Designing a minibinder for a yeast peptidase M48 protein

A tryptophan near the start of a helix is the landmark of this site, with several side chains of the starting binder gathered around its ring. It belongs to the target, a peptidase M48 domain-containing protein from Saccharomycetales.

Target sequence: MLLKPFMSPIGHSIRQTAIKRTTVKAPNCIHRSFHKSTCFNYAYRRFNNAPATQYNLINLLYSRNTIYAGLGLAAFYVYNLDEAPFTGRLRCIWIPYWLEKKIGDYSYRQILYQYQQNIVPVNDPVYSRISNIMNQLLASAIAGSKDQKQIEHLKSLKWAIHVINDPKSPPNAFILPNGKIFIFSSILRICQNDDGLATVLSHELSHQLAHHSSEQLSKQPLYIGLSTLLYAMTGITTFNDLLINGLLRMPSSREMESEADHIGCELMARSCMNVKESVNFWGRMNQWEQQTQGPAREGAVQQFFSTHPNTQKRVHDIQSWLPDLEHIKESSGCYEYRMFSDASRNFFKH

Starting binder, with 83 residues and three helices: SPRELDLDAFVDYLEENGLLDDLTEEQMEAYERLEEHMQQIFKIVNDILSEDDEFSEEQLEQISNLNKFFQGIMLIAFLIIKQ

Here is the predicted structure of the unmutated complex.
């Protein structure tokens, strides 16, 4: 009796066979083998076998649907165009602020889990030092903004600082879209002073202000489409690892880095900080990069310049901005009233 | 599901209308890779979205618009592969 249940009824076999026949027999796999083996003779076989009316109906349907899909995507792109602060650069960002924050929360948990044994205790004076600089930079960013939606978003974030002491990690610092800031203690040695520290902090804050994470994430569907086209045309996919890692580990573009430098230097000037030290800080970072080549830095931690492309013109550009930045410092009352903005809001609990 | 991104309805539409039936072996491999990559992205996004129990009407509309956007990209990529 038990052996009869494993011998499926004729009804099961017929139903399974019918489903397989409708899906399997419909593919022209045999025609594909015929088509593949005669690719050089396609004109000869096309003369014998291909009725024009079949292709006309299929082409009409696909052509019209392709046009409508293309118009819809173009409308979506234009609808989501956003101007970057200070530069006015147009980019497509279809990620709303609430989703950007949640993506940040996801990344934060992963990074926090990875480094939780290396987090400097919260009573360390370094936290007060970093918090004081960040509160000044944030206050300047809010005071200089006319975008109420951005101001409300920035005030809604749960800002926090984590200093990571990991001897195996290279100098690094980054901000997540949820307002969490990670600073590796090794970068603090390169900063050397508060204005050097403000250089890296303002650079990272500027990525948040310009929404560079969401800008990069908004490009990923296009890269997937392009990778598929390249694979279909060549059979070679050198982009698969980039697409898979693209959501979490995208490098900034040169434009984004220049934008972050520009916004960051302006925030420092508005906060009455020494922007000339930014030149010295980036000089020290460049020396560190040149001295630390080779496989001795293998590990899970990505080097700062892997996600923030270094340019030879960065120092030159900052130097060229110094006259305008000094004017901004003067306009901000730095030589008369610089201390009045520090007491209005504490964004950090350290 | 209005709370997540999925390709199930899009894939079912392609299968039910026989649009996958006349692909070459190379075209089918390209489609399968496209679907795999998009599903990996959807898995990450849906994991992020799954942490909330409730969304506002505006948020649900934005998730729906994202799903339509990805389906539009999938349609264009499919039509290019099929050529």
């Amino acid at each position: 009796m038990l052996l009869k249940p494993f011998m499926s009824p004729i009804g099961h076999s017929i139903r399974q066979t019918a489903i397989k026949r409708t899906t399997v027999k419909a593919p022209n796999c045999i025609h594909r083998s015929f088509h593949k083996s005669t690719c050089f003779n396609y004109a000869y076989r096309r003369f014998n076998n291909a009725p024009a009316t079949q292709y006309n109906l299929i082409n009409l349907l696909y052509s019209r649907n392709t046009i409508y899909a293309g118009l819809g995507l173009a409308a979506f792109y234009v609808y989501n165009l956003d101007e970057a602060p200070f530069t006015g650069r147009l980019r497509c960002i279809w990620i709303p602020y609430w989703l950007e924050k949640k993506i940040g929360d996801y990344s934060y948990r992963q990074i926090l889990y990875q480094y939780q044994q290396n987090i400097v205790p919260v009573n360390d004076p370094v936290y007060s030092r970093i918090s004081n600089i960040m509160n000044q930079l944030l206050a300047s960013a809010i005071a200089g903004s006319k975008d109420q939606k951005q101001i409300e978003h920035l005030k809604s974030l749960k800002w926090a600082i984590h200093v990571i002491n990991d001897p195996k990690s290279p100098p690094n610092a980054f901000i997540l879209p949820n307002g969490k800031i990670f600073i590796f203690s090794s970068i603090l040695r390169i900063c050397q002073n508060d204005d050097g520290l403000a250089t890296v902090l303002s650079h990272e804050l500027s990525h948040q202000l310009a929404h560079h994470s969401s800008e990069q994430l908004s490009k990923q569907p296009l890269y997937i489409g392009l990778s598929t086209l390249l694979y279909a045309m060549t059979g070679i996919t050198t982009f698969n690892d980039l697409l898979i890692n693209g959501l979490l580990r995208m490098p900034s573009s040169r434009e984004m880095e220049s934008e972050a430098d520009h916004i960051g230097c302006e925030l420092m000037a508005r906060s009455c900080m020494n922007v000339k030290e930014s030149v010295n800080f980036w000089g020290r970072m460049n020396q560190w990069e040149q001295q630390t080549q080779g496989p001795a830095r293998e590990g899970a931690v990505q080097q700062f310049f892997s996600t923030h492309p270094n340019t030879q013109k960065r120092v030159h550009d900052i130097q060229s901005w110094l006259p305008d930045l000094e004017h901004i410092k003067e306009s901000s009352g730095c030589y008369e009233y610089r201390m009045f903005s520090d007491a209005s809001r504490n964004f950090f609990k350290h | 599901s209005p709370r997540e991104l999925d390709l199930d309805a899009f894939v079912d539409y392609l299968e039910e209308n026989g649009l996958l039936d006349d692909l070459t072996e190379e075209q089918m491999e390209a489609y399968e890779r496209l679907e795999e990559h998009m599903q990996q992205i959807f898995k990450i996004v849906n994991d992020i979205l799954s942490e909330d129990d409730e969304f506002s009407e505006e948020q649900l509309e934005q998730i729906s618009n994202l799903n339509k956007f990805f389906q539009g990209i999938m349609l264009i990529a499919f039509l290019i592969i099929k050529q």

That tryptophan is target W98. Binder helices 2 and 3 meet the region around it, from target W94 to R109, and a largely nonpolar target helix that includes P221, I224 and Y231. All structures here are predictions, and effects on binding are computed from them rather than measured. Each variant adds mutations to the incumbent, the best binder so far.

1. What does D12N/E29Q/A77D do, when E29 only grazes target Y231 and the other two have no steady contact? The variant is more likely to bind, by the model, and becomes the incumbent. D77 lies against target G225 and L229, while N12 and Q29 stay clear. The pose shifts, and binder R33 gains hydrogen bonds to the backbone of target Y231 and A232. These contacts may explain the gain, though no mutation is isolated.

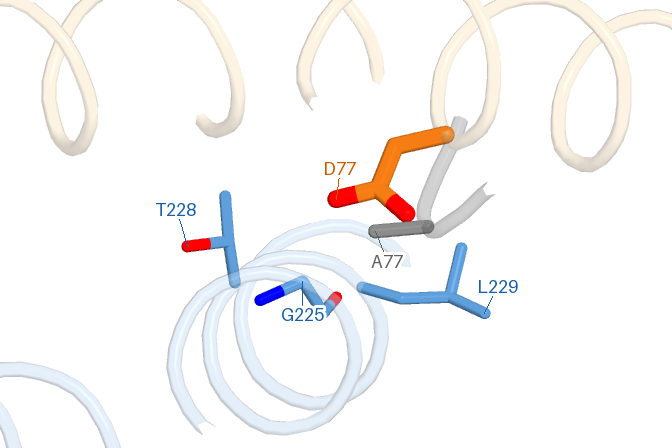
A77D beside target G225, T228 and L229, with the old side chain gray, the new one orange and target residues blue. Dashes in these pictures mark polar contacts in a single prediction; the discussion ignores those that don't recur across predictions.

2. Binder I48 rests on target K102, I103 and Y106, Q62 touches target P96 and hydrogen-bonds to W98, and L23 has no partner. How does L23D/I48E/Q62W fare? By the model, binding is far less likely. No reliable pose emerges. Burying a charge at 48 could be costly, as could replacing the glutamine with a bulky ring.

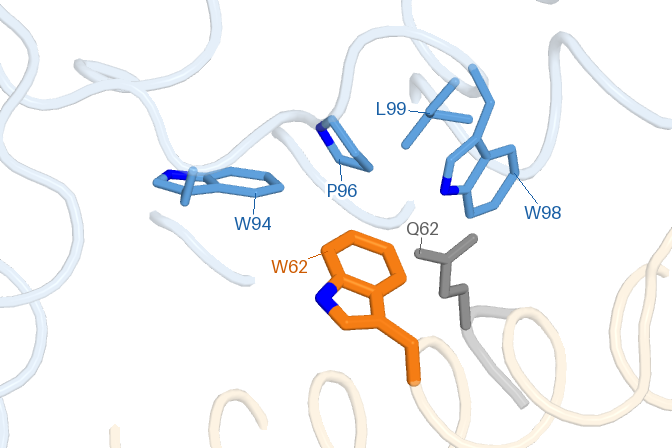
Q62W among target W94, P96, W98 and L99.

3. Binder R33 hydrogen-bonds to the backbone of target Y231 and A232, H37 hydrogen-bonds to target T228 and N240, and F55 leans on target W98 and K102. What follows from R33W/H37S/F55Y? The model finds this variant less likely to bind. In a different pose, W33 meets target S227, T228, Y231 and F239, S37 loses contact, and Y55 keeps the old partners. The new packing probably fails to repay the lost hydrogen bonds.

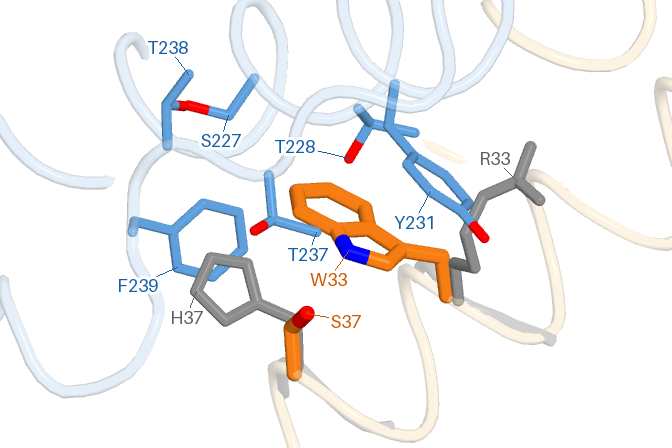
R33W/H37S near target S227, T228, Y231 and F239, with the old binder laid onto the new pose.

4. What happens with D8L/D21Q/I41R, where only I41 has a steady partner, target I224? Binding becomes far less likely, by the model. The binder cannot be placed with confidence. A plausible cause is the charged arginine intruding where two isoleucines met, although the other mutations may contribute.

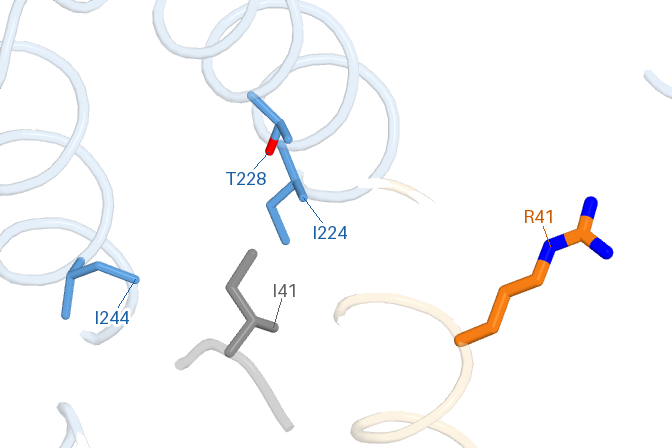
I41R near target I224, T228 and I244, laid onto the earlier pose.

5. Binder F70 touches target I224, I73 touches target P221, and E32 has no lasting contact. Where does E32M/F70E/I73K lead? It gives a design that is far less likely to bind, by the model. No dependable complex is predicted, perhaps because charges at 70 and 73 would have to shed water against a nonpolar surface.

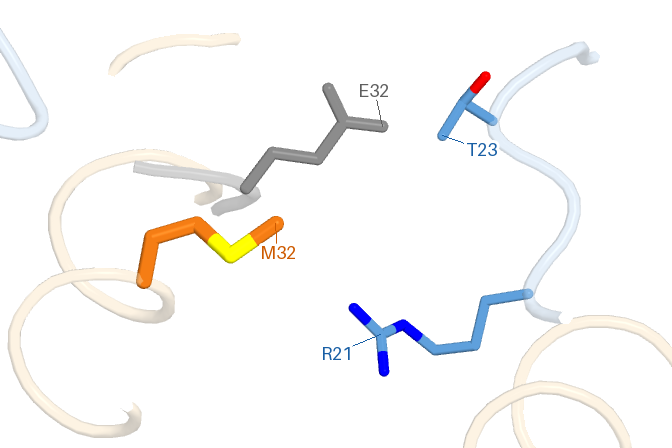
E32M with target R21 and T23, laid onto the earlier pose.

6. Binder A30 sits on target A232, F69 lies against target F76, W94 and P221, and E35 is unengaged. What is the effect of A30K/E35Q/F69Y? The model makes binding more likely, and this is the new incumbent. K30 reaches target M233 as well as A232, Y69 keeps target W94 and P221, and Q35 stays free. A shift brings binder E36, F70 and I81 onto target Y231, P221 and A232, respectively. Broader packing may be the reason, with credit going to the set.

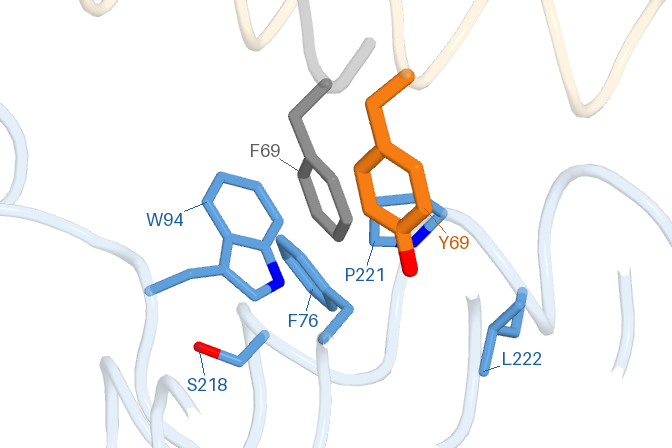
F69Y among target F76, W94, S218, P221 and L222.

7. Binder E51 forms a salt bridge with target R109, Q59 touches target W98, and D77 lies on target G225 and L229. How does E51D/Q59D/D77L compare? It is far less likely to bind, by the model. D51 keeps the bridge but sits near the like charge of target D105, D59 only brushes W98, and L77 moves to target T228. Binder L34 and M38 lose packing too. Repulsion and a disturbed fit may both count.

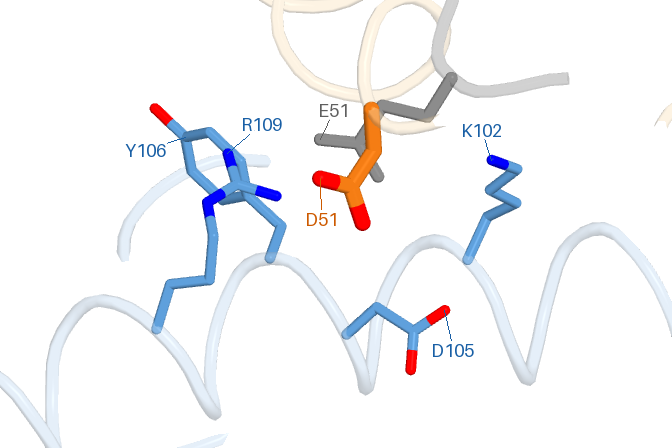
E51D beside target K102, D105, Y106 and R109.

8. What about E51M/Q59E/K68A, given that E51 pairs with target R109, Q59 rests on target W98, and K68 has no steady partner? By the model, the chance of binding falls. M51 lies along target D105, Y106 and R109, E59 stays on W98, and A68 grazes target L3. Binder D52 gains a salt bridge to target K102, but binder I44 and F55 lose packing, which may outweigh it.

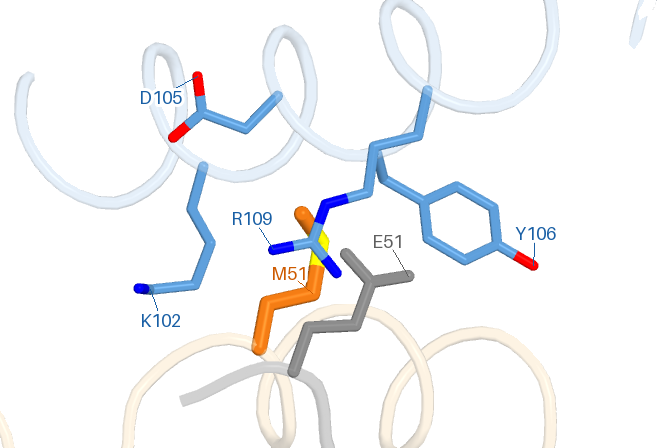
E51M with target K102, D105, Y106 and R109.

9. Binder L7, Y13 and N65 all lack steady contact with the target. What does L7Q/Y13F/N65I bring? The variant is about as likely to bind as the incumbent, by the model, and is not kept. The pose shifts and I65 skims target F76, while Q7 and F13 remain unengaged, which fits the lack of change.

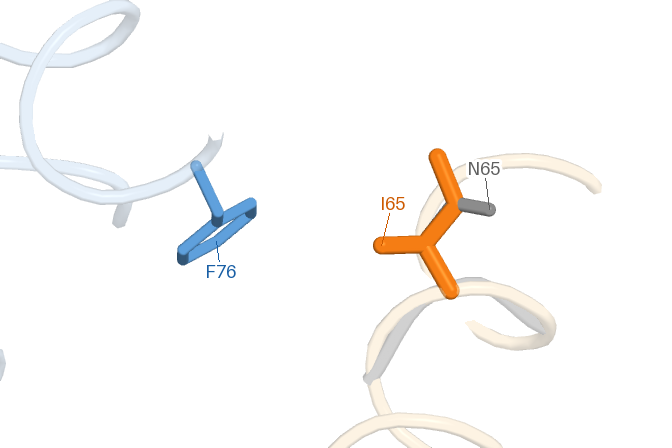
N65I near target F76, with the old binder laid onto the new pose.

10. Binder I48 nestles against target K102, I103 and Y106, Q62 engages target P96 and W98, and L23 is free. How does L23M/I48D/Q62L turn out? The model rates it far less likely to bind. It yields no trustworthy pose. As in variant 2, an acid replaces I48 while the Q62 side chain is lost, so either change, or both, could be responsible.

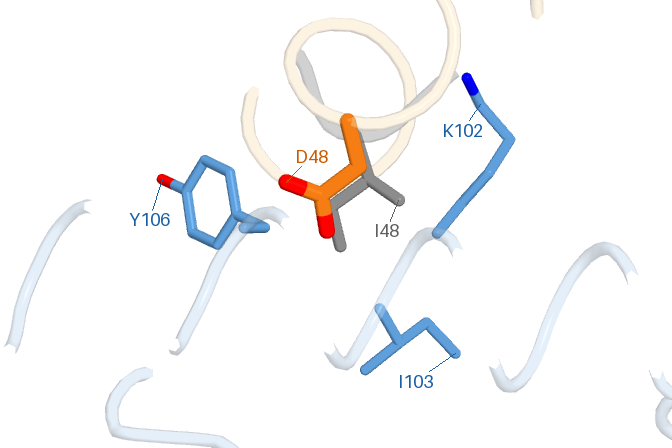
I48D against target K102, I103 and Y106, laid onto the earlier pose.

11. Binder R33 holds the backbone of target Y231 and A232, F70 covers target P221 and I224, and D77 meets target G225 and L229. What comes of R33I/F70K/D77E? Binding is far less likely, according to the model. No pose is convincing. Isoleucine cannot supply arginine's side-chain hydrogen bonds, and lysine brings charge to a nonpolar patch, so both are suspects.

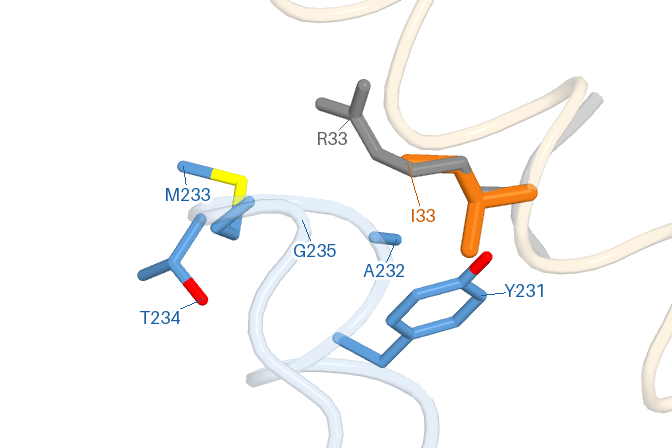
R33I beside target Y231 through G235, laid onto the earlier pose.

12. Where does D8S/D52S/D77E leave the design, when D8 has no partner, D52 grazes target K102, and D77 rests on target G225 and L229? It ends up less likely to bind, by the model. The new residues keep much the same contacts, but binder E36, M38 and F55 slip off target Y231, T228 and K102, respectively. The longer glutamate may nudge the binder out of place.

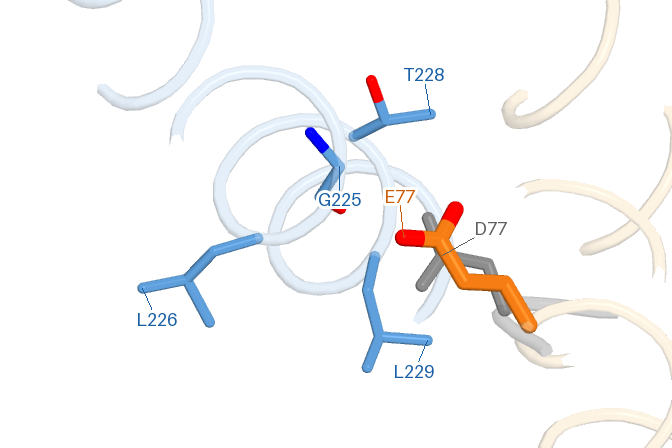
D77E next to target G225, L226, T228 and L229.

13. Binder H37 hydrogen-bonds to target T228 and touches S227 and Y231, E51 pairs with target R109, and D77 sits on target G225 and L229. What does H37W/E51I/D77N do? It makes binding less likely, by the model. W37 reaches target N240 and I244 but lacks the bond to T228. I51 hydrogen-bonds through its backbone to target K102, and N77 to the backbone of target G225. Losing the histidine's fit may cost more than these bonds return.

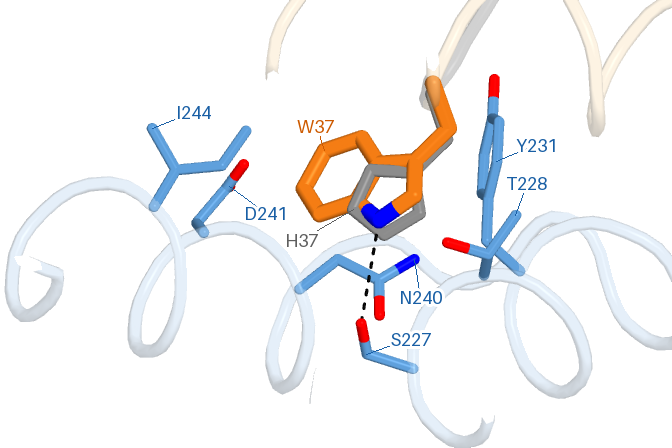
H37W among target T228, Y231, N240 and I244, with the old binder laid onto the new pose.

14. Binder E36 hydrogen-bonds to target Y231, I41 touches target I224, and P2 has no steady contact. How does P2T/E36S/I41A perform? This variant is less likely to bind, in the model's estimate. T2 stays free, S36 leaves Y231, and A41 still meets I224, while binder I44 loses target I244. The smaller side chains probably fill the interface less well.

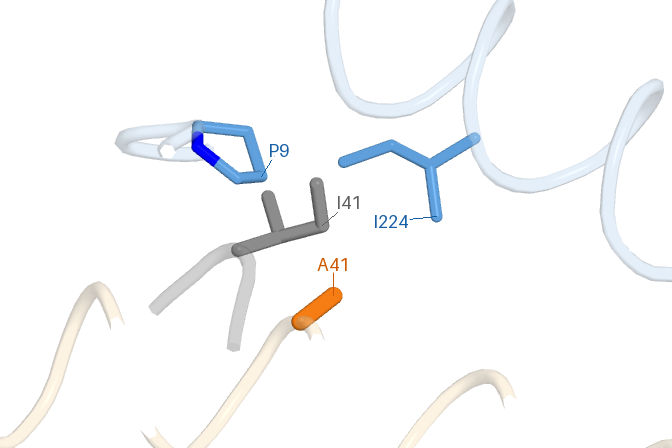
I41A with target P9 and I224.

15. What results from L23F/K30L/I44R, where L23 is unengaged, K30 lies on target A232 and M233, and I44 touches target I244? By the model, the design becomes far less likely to bind. It adopts a different pose, with L30 on target T228 and Y231, R44 just reaching target Q220, and F23 free. Replacing a nonpolar contact with a charge may be what displaces it.

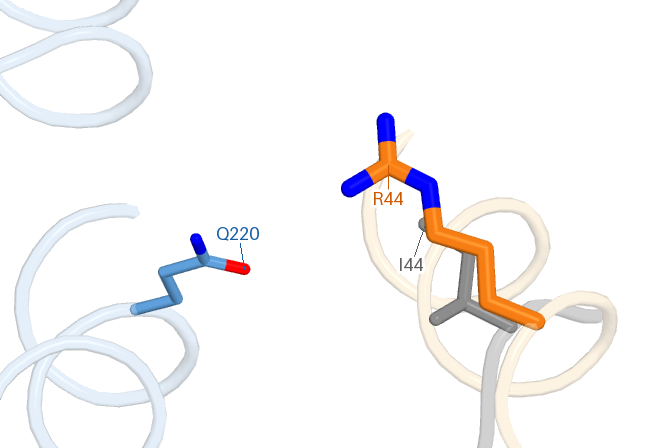
I44R near target Q220, with the old binder laid onto the new pose.

16. Binder E51 makes a salt bridge with target R109, while L7 and N65 have no steady partners. How does L7Q/E51P/N65I fare? It is more likely to bind, by the model, and takes over as incumbent. Q7 and P51 have no lasting contact, and I65 skims target F76. As the pose shifts, the backbone of binder L49 hydrogen-bonds to target K102 and binder M74 meets target T228. L7Q and N65I brought no gain alongside Y13F in variant 9, which points to E51P. Proline may favorably restrain the loop, but direct contacts do not explain its effect.

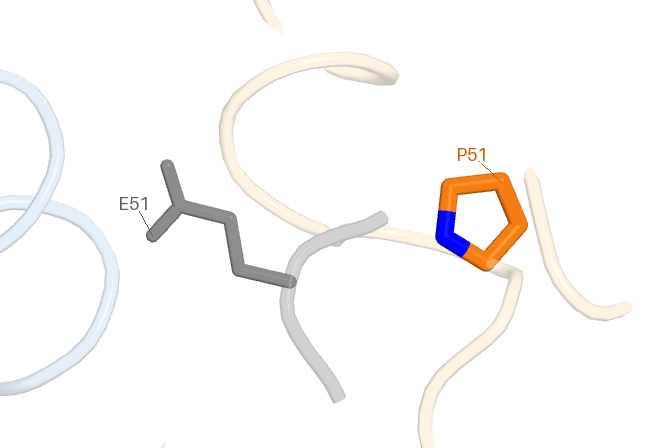
E51P, with the old binder laid onto the new pose and no target residue close enough to draw.

17. Binder Y13 now touches target M7, L49 rests on target W98 with its backbone bonded to K102, and L75 is free. What does Y13R/L49V/L75Y change? The model judges binding less likely, so the incumbent stays. R13 loses M7, V49 only brushes target W98 and L99, and Y75 finds target N65 and A69. The shorter valine and the lost methionine contact may outweigh that addition.

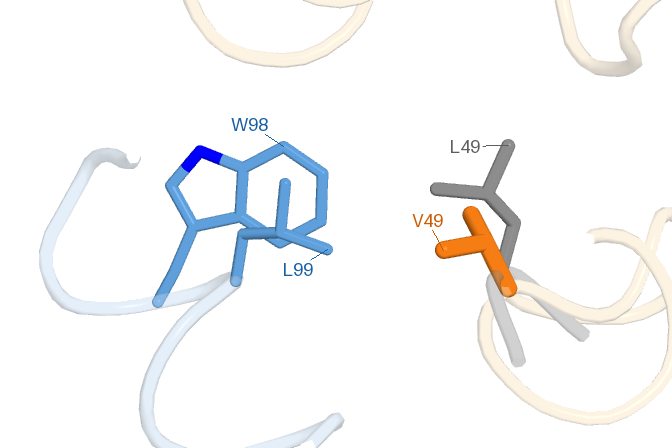
L49V beside target W98 and L99, with the old binder laid onto the new pose.

The best design is variant 16, which carries L7Q/D12N/E29Q/A30K/E35Q/E51P/N65I/F69Y/A77D. By the model, it is far more likely to bind than the starting binder, and its interface is predicted with confidence.

Final sequence: SPRELDQDAFVNYLEENGLLDDLTEEQMQKYERLQEHMQQIFKIVNDILSPDDEFSEEQLEQISILNKYFQGIMLIDFLIIKQ

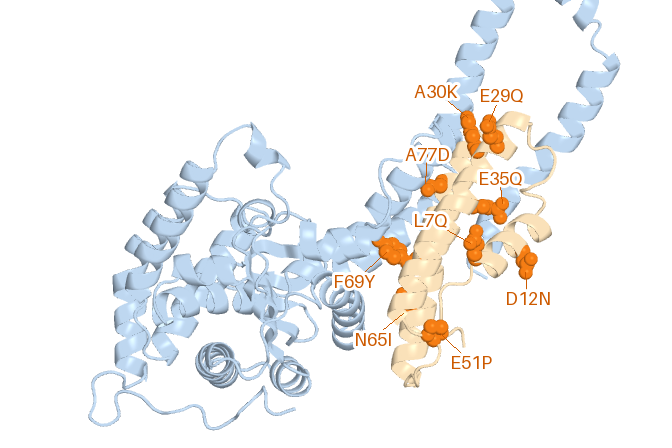
The final complex, with the target pale blue, the binder pale orange and side chains that differ from the start as orange spheres.

The predictions favor a nonpolar binding face edged with hydrogen bonds, although the mutations came in groups and single-position preferences remain inferences. Around target W98, they favor hydrophobic side chains at binder 49, 55 and 63, a hydrogen-bonding glutamine at 62, and isoleucine at 48 against target K102, I103 and Y106. Proline suits binder position 51, where the salt bridge appears dispensable. Binder Y69, F70 and I73 supply aromatic and aliphatic cover for target P221, while binder I41 and I44 meet target I224 and L243.

Near target T228 and Y231, the favored binder residues are the hydrogen-bonding R33, E36 and H37, with K30 alongside. Aspartate at binder 77, facing target G225 and L229, fares better than the variants carrying leucine, glutamate or asparagine there. The predictions discourage shrinking binder I41 or L49 and replacing R33, H37 or Q62. Above all they discourage charges at binder 41, 44, 48, 70 and 73, since every variant with one is far less likely to bind, by the model.